# Substitutions at the interface of a minibinder and a Nonomuraea Hsp90 ATPase activator homologue

The target is the Activator of Hsp90 ATPase homologue 1/2-like C-terminal domain-containing protein from Nonomuraea: MKAQDSVQAAVTVPVDPATAFRIFTDEIDSWYVRGRHSWVDPARAVGIRFEDGYLRELWSDGGHVDTGRVLAWEPPHRLVWADLINDTGRMEIEVAFTPVEGGTEVLLEHRGLGTLPPDVAGRIRRGYSWNIVLRWFADRWKG

The starting design is a 73-residue helical minibinder: MSEELEEELEKLKSKIEELIDLLIAIYMEIYYYYVQGKSKGALKEAKKMAKKAKKKAKKLIKEIEEFIKKLEE

Predicted starting complex, target first:
């Protein structure tokens, strides 16, 4: 297995797993920064939230697009959704919230890359997105 | 020969895509700085990535020039 089937990113936050899970999900709009390159339609995008079993990008015209379909919602330790942006039927994002000394390790795995065209998979493997996004999440506790 | 050049061109494309991804990451940090409370951490990361991007761009431009020279042969 020369090319890995997944990418991972992790941060440690100074709260318990239940708090980390709640803020990661209920307050995703507060830390998942709205930007032109992290959104399906940057011109219309005004928010993001977990709703009705989906991760949704909300639009200024009152519409939305689902960017994920929740597969597991297991507070305080585990969250999984199907990746609907890169939807090959096997693309998943799993987030694990594990207690550690002083807080919680939040570990994200975006898997199924072997089912993508090589250039798309390469972009995701090189991508800075999840490492940056998780650091934004952790920044909530850095003053 | 043609197959060799095609492989080199694909490697150049991959390096170009890598640089673009890095530039996008710099933009994301700058944007985060402006919209989420002007984190000094975001500027520090943006500066570090910009230095890396400058180095990669200089090398990539040189490689592109060398590839063009091979096409002229």
């Amino acid at each position: 297995m020369k090319a890995q089937d997944s990418v991972q990113a992790a941060v440690t936050v100074p709260v318990d797993p239940a708090t980390a899970f709640r803020i990661f999900t209920d307050e995703i709009d507060s830390w998942y920064v709205r930007g032109r390159h992290s959104w399906v339609d940057p011109a219309r995008a005004v928010g993001i939230r977990f709703e009705d079993g989906y991760l949704r990008e909300l639009w200024s015209d009152g519409g939305h697009v689902d960017t994920g379909r929740v597969l597991a919602w297991e507070p305080p330790h585990r969250l999984v959704w199907a990746d609907l942006i890169n939807d090959t039927g096997r693309m998943e994002i799993e987030v694990a919230f594990t207690p550690v000394e002083g807080g919680t390790e939040v570990l994200l795995e975006h898997r199924g890359l072997g089912t993508l065209p090589p250039d798309v998979a390469g972009r995701i493997r090189r991508g800075y997105s999840w490492n940056i996004v998780l650091r934004w999440f952790a920044d909530r506790w850095k003053g | 020969m043609s197959e060799e050049l095609e492989e080199e061109l694909e490697k150049l494309k991959s390096k170009i895509e890598e640089l673009i991804d890095l530039l996008i990451a710099i933009y994301m940090e700058i944007y985060y700085y402006y919209v989420q409370g002007k984190s000094k951490g975001a500027l520090k990361e943006a500066k570090k990535m910009a230095k890396k991007a400058k180095k990669k761009a200089k090398k990539l431009i040189k490689e592109i020039e060398e590839f063009i020279k091979k096409l002229e042969e």

The site on the target comprises a loop from V33 to H37 and a largely helical stretch from P118 to K142, which mixes charged, aromatic and aliphatic side chains. All structures and binding effects described here are computed predictions, not experimental findings.

Each mutant is built on and compared with the best design so far, called the reference. Substituted residues always belong to the binder, and their contact partners to the target.

## The middle of helix 1

The first mutant combines D21→A and Y27→D. The starting design has no reliable pose, so the old contacts are unknown. In the predictions, the pair appears beneficial to binding, and the mutant becomes the reference. A21 rests against target R126 and Y128, while D27 forms a salt bridge with R36 and a hydrogen bond with H37. A small nonpolar group plausibly suits the tyrosine, and an acid the basic loop, though their contributions cannot be separated.

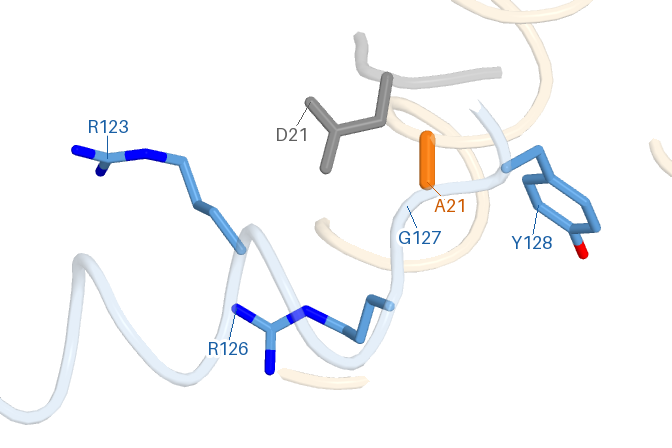
D21→A, with the old side chain in gray, the new one in orange, and target R123, R126, G127 and Y128 in blue. Only one of the repeated predictions is pictured each time, with dashes for its possible hydrogen bonds; some don't hold up in repeat predictions, and the text doesn't count them.

A25→Y, M28→N, E29→D and Y32→K alter a broad strip. A25 touches target Y128, and M28 lies among H37, S129, I132 and W136. E29 meets I132 and pairs with R135, while Y32 contacts V33 and W136 and hydrogen-bonds to D139. Incorporating all four is predicted to reduce affinity sharply. No dependable pose emerges, perhaps because much of the nonpolar packing is removed.

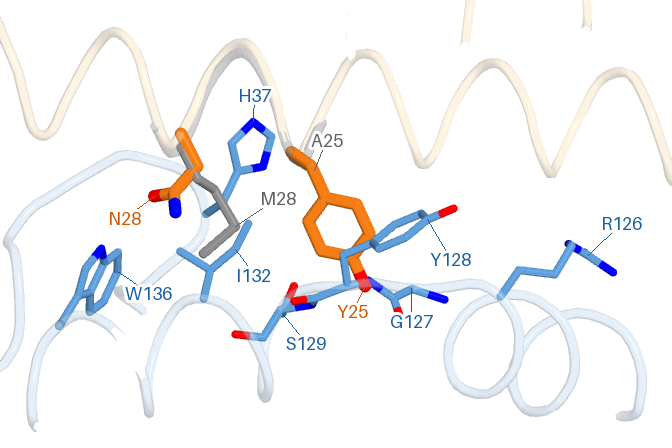
M28→N and A25→Y laid onto the reference pose, near target H37, Y128, I132 and W136.

E17→G, A21→D, L22→Q and M28→D change three residues facing target R126 or Y128, plus the methionine beside W136. Binding is expected to fall far below that of the reference. The new contacts are unresolved, but burying carboxylates near aromatic rings is probably costly.

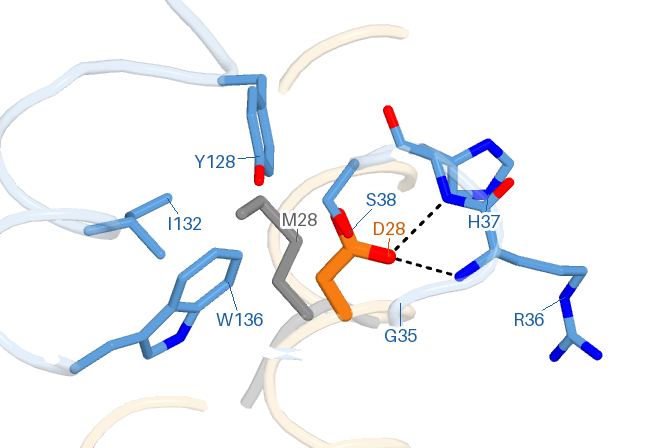
M28→D near target H37, Y128, I132 and W136.

E17→G and M28→D next accompany D27→F, which replaces the partner of target R36 and H37. The modelled effect on binding is detrimental, and the binder's placement is uncertain. Phenylalanine cannot keep the salt bridge, and aspartate is presumably a poor stand-in for methionine against I132 and W136.

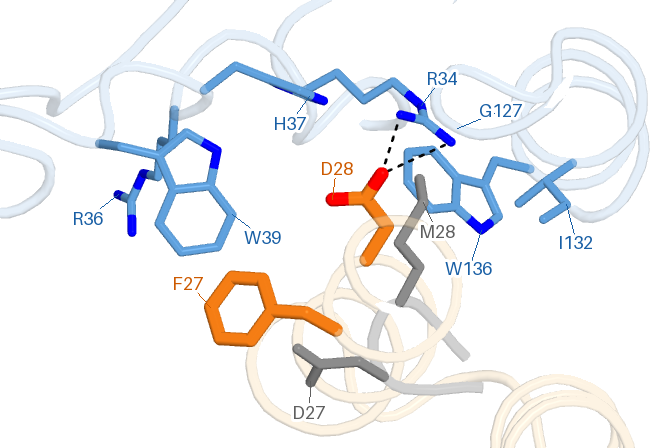
M28→D and D27→F near target R36, H37, I132 and W136.

A21→D, L22→Q, D27→F and Q36→V replace two neighbours of target Y128, the partner of R36 and a glutamine touching V33. Together they are predicted to cut affinity heavily, leaving no reliable pose. Binder M28 is intact, which suggests that it cannot hold the interface when flanking contacts are disturbed.

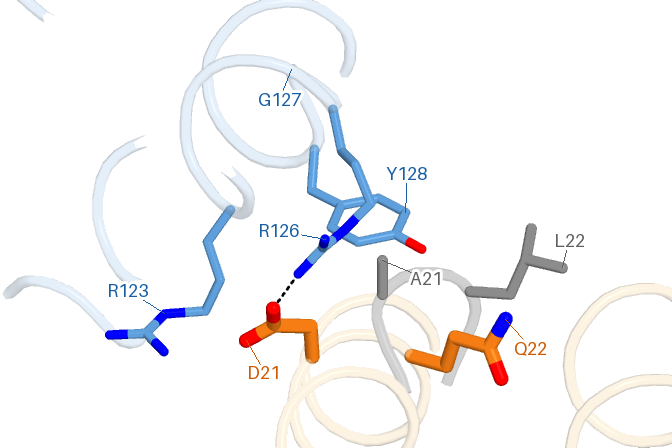
A21→D and L22→Q near target R123, R126 and Y128.

## The flanks of the interface

E17→G and E45→D alter glutamates that respectively lean on target R126 and graze R135. Binding is expected to decrease relative to the reference. No clear pose is available to explain this, although glycine may make helix 1 less stable in this sequence.

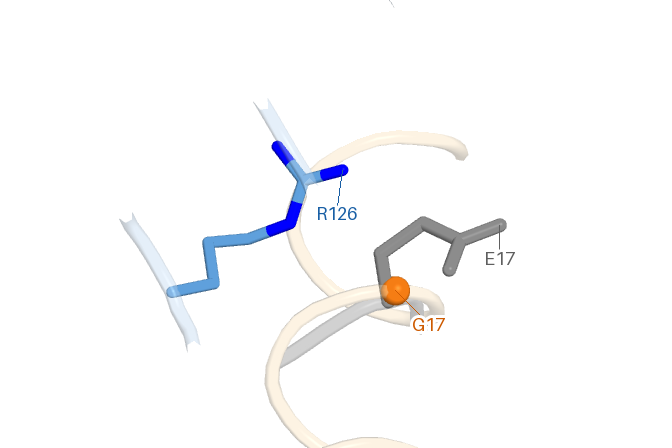
E17→G laid onto the reference pose, beside target R126.

E17→G is then paired with Y31→V. Binder Y31 lies along target V33, R34 and G35 and hydrogen-bonds to the R34 backbone. The pair appears detrimental to predicted binding. The pose is uncertain, and trimming contacts on both flanks at once may be more than this reference tolerates.

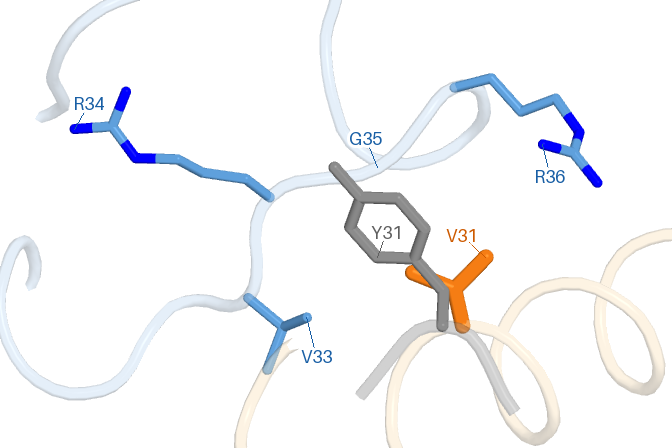
Y31→V beside target V33, R34, G35 and R36.

## The helix face across the target loop and helices

D27→P and Y32→R replace the partners of target R36 and D139. Incorporating them is predicted to lower affinity greatly, and no convincing complex forms. Proline probably distorts the helix as well as removing the acid, while arginine lacks the ring that lies against V33 and W136.

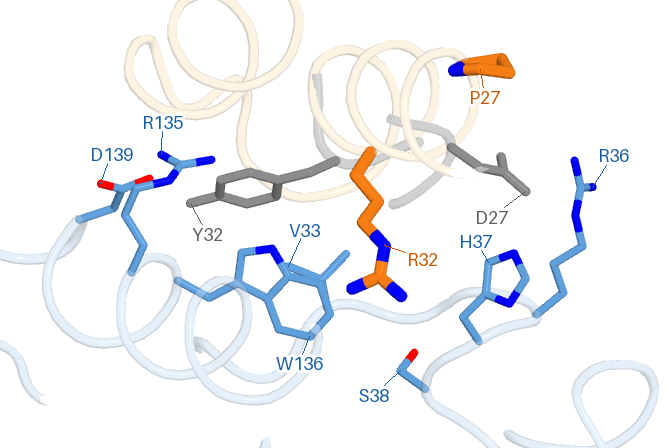
Y32→R and D27→P laid onto the reference pose, near target V33, R36, H37, W136 and D139.

S14→F, E17→R, D27→I and V35→T come together. S14 grazes target R126, E17 rests on it, D27 pairs with R36, and V35 has no steady partner. Binding is expected to drop steeply. The new contacts are undefined, but losing two acids and adding an arginine likely suits this arginine-rich surface poorly.

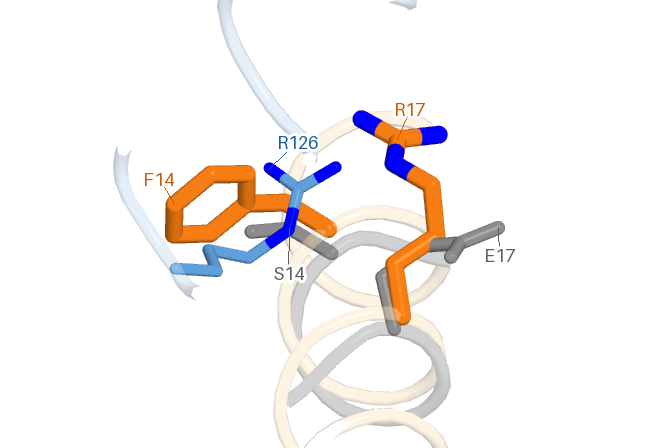
E17→R and S14→F laid onto the reference pose, beside target R126.

Y32→V and Q36→I change two residues touching target V33. In the model they appear highly detrimental to binding, with no settled pose. Hydrophobicity alone seems insufficient here, since valine has neither tyrosine's reach toward W136 nor its hydroxyl for D139.

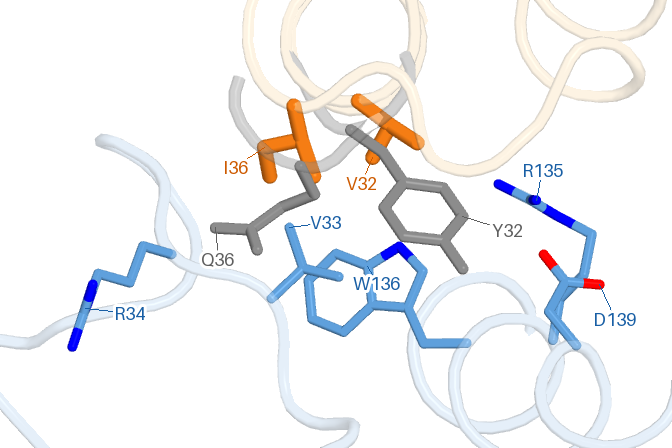
Y32→V and Q36→I near target V33, W136 and D139.

L22→F, E29→D, S39→N and K52→G affect a leucine on target Y128, the salt bridge to R135, and faint contacts with D139 and Y128. The set is predicted to weaken affinity severely, and the binder cannot be placed reliably. Aspartate may be too short to reach R135, and glycine may loosen helix 2.

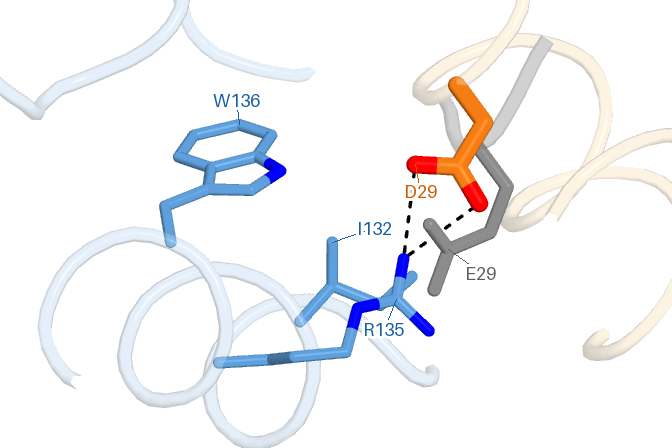
E29→D near target I132, R135 and W136.

A21→M, A25→E, M28→Y and Y31→W replace both alanines beside target Y128, the methionine beside W136 and the tyrosine along the loop. Binding is expected to end far below that of the reference. Every new side chain is larger, so crowding is a plausible cause, though no trustworthy pose confirms it.

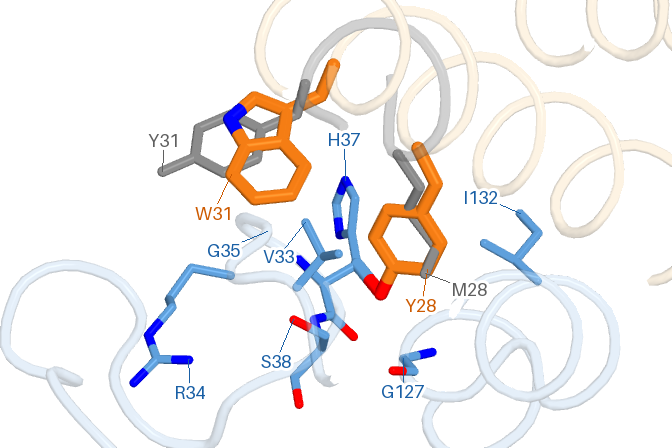
M28→Y and Y31→W near target V33, R34, G35, H37 and I132.

I24→S and E29→M change an isoleucine against target H37 and the glutamate at I132 and R135. Their computed effect on binding is strongly detrimental. The geometry is unresolved, but reduced packing on H37 and the missing salt bridge could both contribute.

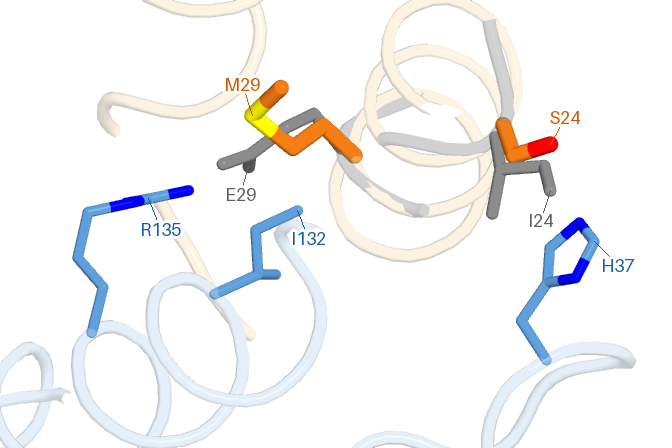
E29→M and I24→S laid onto the reference pose, near target H37, I132 and R135.

## Both helices, at the periphery and centre

E10→K, E17→G, G41→D and K52→M span both helices. E10 and G41 have no steady partners, E17 touches target R126, and K52 brushes Y128. Incorporating the four is predicted to boost affinity, and this mutant becomes the reference.

K10 now meets target P118, D41 forms a salt bridge with K142, and M52 lies on Y128. G17 sits lightly by D119, G122 and R123. Binder S14 gains contact with P118 and a hydrogen bond to R125, and binder E18 gains a backbone hydrogen bond to G122. Glycine may allow a closer approach, but earlier mutants carrying it fare worse, so any benefit probably depends on its companions.

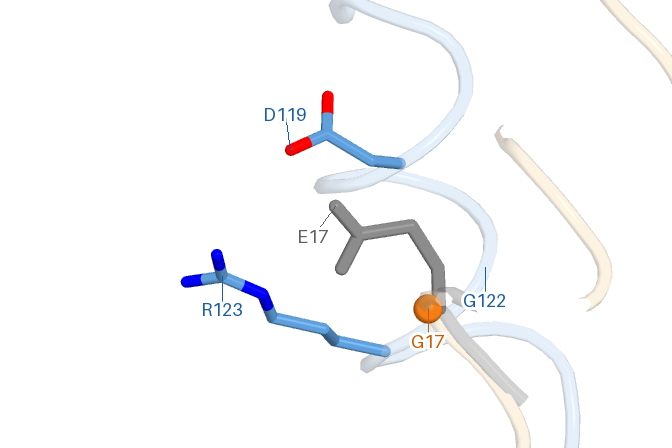
E17→G with the old binder laid onto the new pose, near target D119, G122 and R123.

A25→L and Y32→S replace an alanine now skimming target Y128 and I132, and the tyrosine at V33, W136 and D139. Binding is expected to decrease sharply relative to the new reference, with no clear pose. Serine's hydroxyl probably falls short of D139, and leucine may crowd the interface.

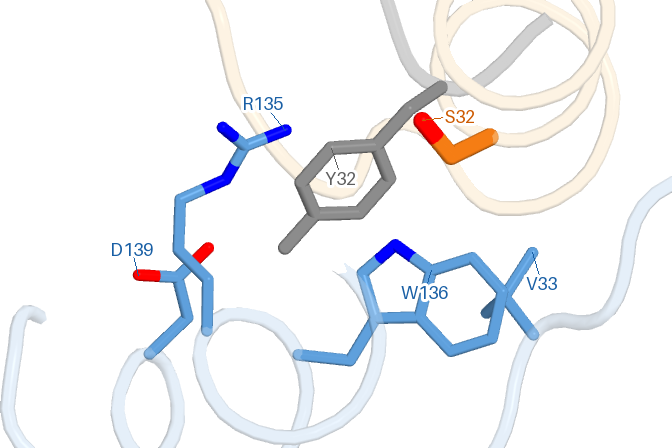
Y32→S near target V33, R135, W136 and D139.

K11→E and M49→F change a lysine without a steady partner and a methionine that just reaches target I132. The pair appears beneficial to predicted binding and is carried forward. F49 contacts both Y128 and I132, while E11 stays unengaged and binder E18 loses its backbone bond to G122. Fuller coverage of the hydrophobic patch is the likeliest reason, although the charge reversal may also help.

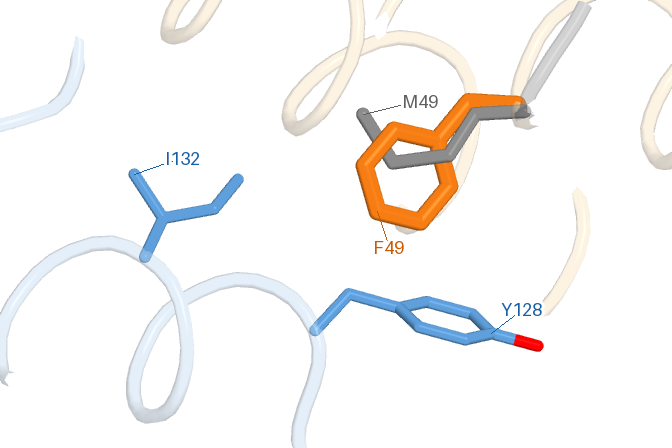
M49→F beside target Y128 and I132.

A21→D, D27→Y and F49→M restore three starting residues. In the reference, A21 touches target R123 and Y128, D27 engages R36 and H37, and F49 covers Y128 and I132. The reversions are predicted to reduce affinity greatly. The pose becomes uncertain again, suggesting that the peripheral contacts cannot replace these central ones.

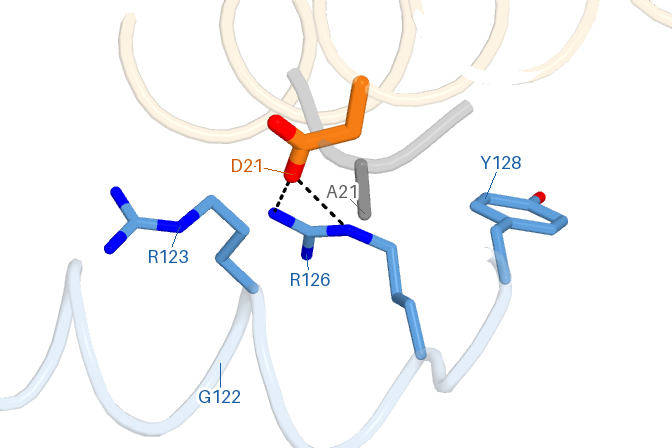
A21→D near target G122, R123, R126 and Y128.

E7→K, I20→E and Y31→V alter a glutamate with no steady contact, an isoleucine against target R123 and the tyrosine bonded to the R34 backbone. Binding is expected to increase, and the mutant becomes the reference. E20 keeps the packing on R123 and adds a salt bridge, while K7 remains free. V31 only skims the loop, and binder Q36 loses contact with V33. The new charge pair may outweigh these losses in an interface that is now more extensive.

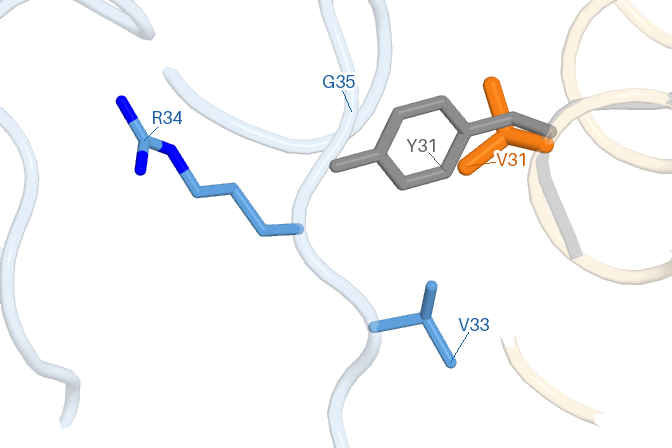
Y31→V beside target V33, R34 and G35.

I24→T and Y32→I replace the isoleucine against target H37 and R123 and the tyrosine at V33, W136 and D139. Incorporating both is predicted to lower affinity steeply, and no reliable pose remains. Threonine offers less nonpolar surface and isoleucine lacks tyrosine's ring and hydroxyl, either of which could account for the loss.

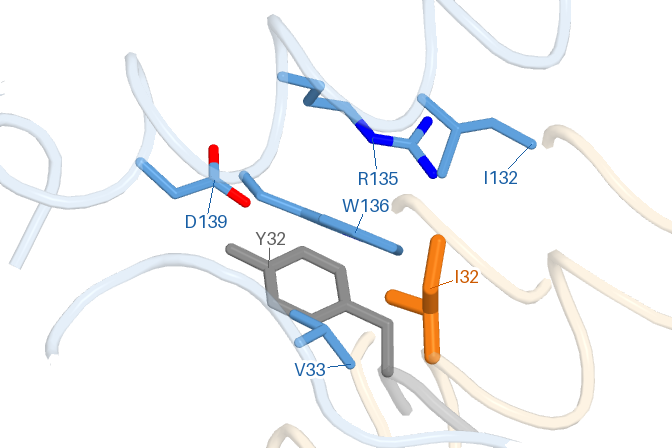
Y32→I near target V33, W136 and D139.

## The complete interface

The best design is the one produced by E7→K, I20→E and Y31→V. It also retains D21→A, Y27→D, E10→K, E17→G, G41→D, K52→M, K11→E and M49→F. Its interface is modelled with confidence, and it is predicted to bind far better than the starting design.

Its sequence is: MSEELEKELKELKSKIGELEALLIAIDMEIVYYYVQGKSKDALKEAKKFAKMAKKKAKKLIKEIEEFIKKLEE

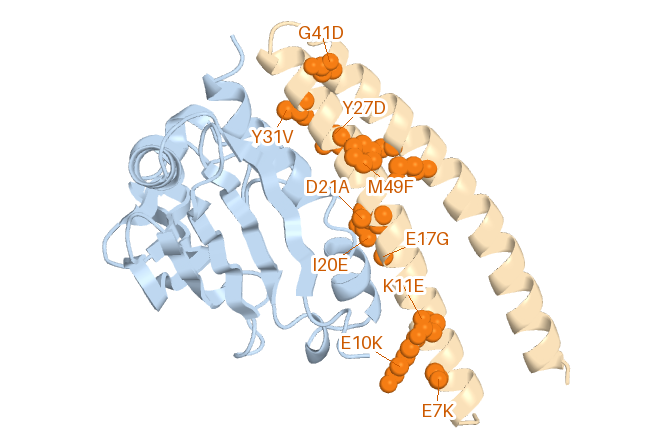
The whole final complex, with the target in pale blue, the binder in pale orange and side chains that differ from the start as orange spheres.

The predictions favor a nonpolar binder face against target H37, Y128, I132 and W136. Helix 1 supplies small alanines at positions 21 and 25, aliphatic L22 and I24, and flexible M28, and helix 2 adds F49 and M52. Binder Y32 combines aromatic packing with a hydrogen bond to target D139. Every mutant replacing it is predicted to bind far worse, although no substitution is examined alone.

Around this face, the predictions favor acids opposite the target's basic residues: binder E18 with R125 and R126, E20 with R123, D27 with R36, E29 with R135, and D41 with K142. Glycine at binder position 17 and valine at 31 are accepted only in some combinations. The predictions disfavor combinations that put bulk or charge at 21 and 25, place small polar residues at 24 and 28, remove the acid at 27, shorten or neutralize the one at 29, or give up the tyrosine at 32.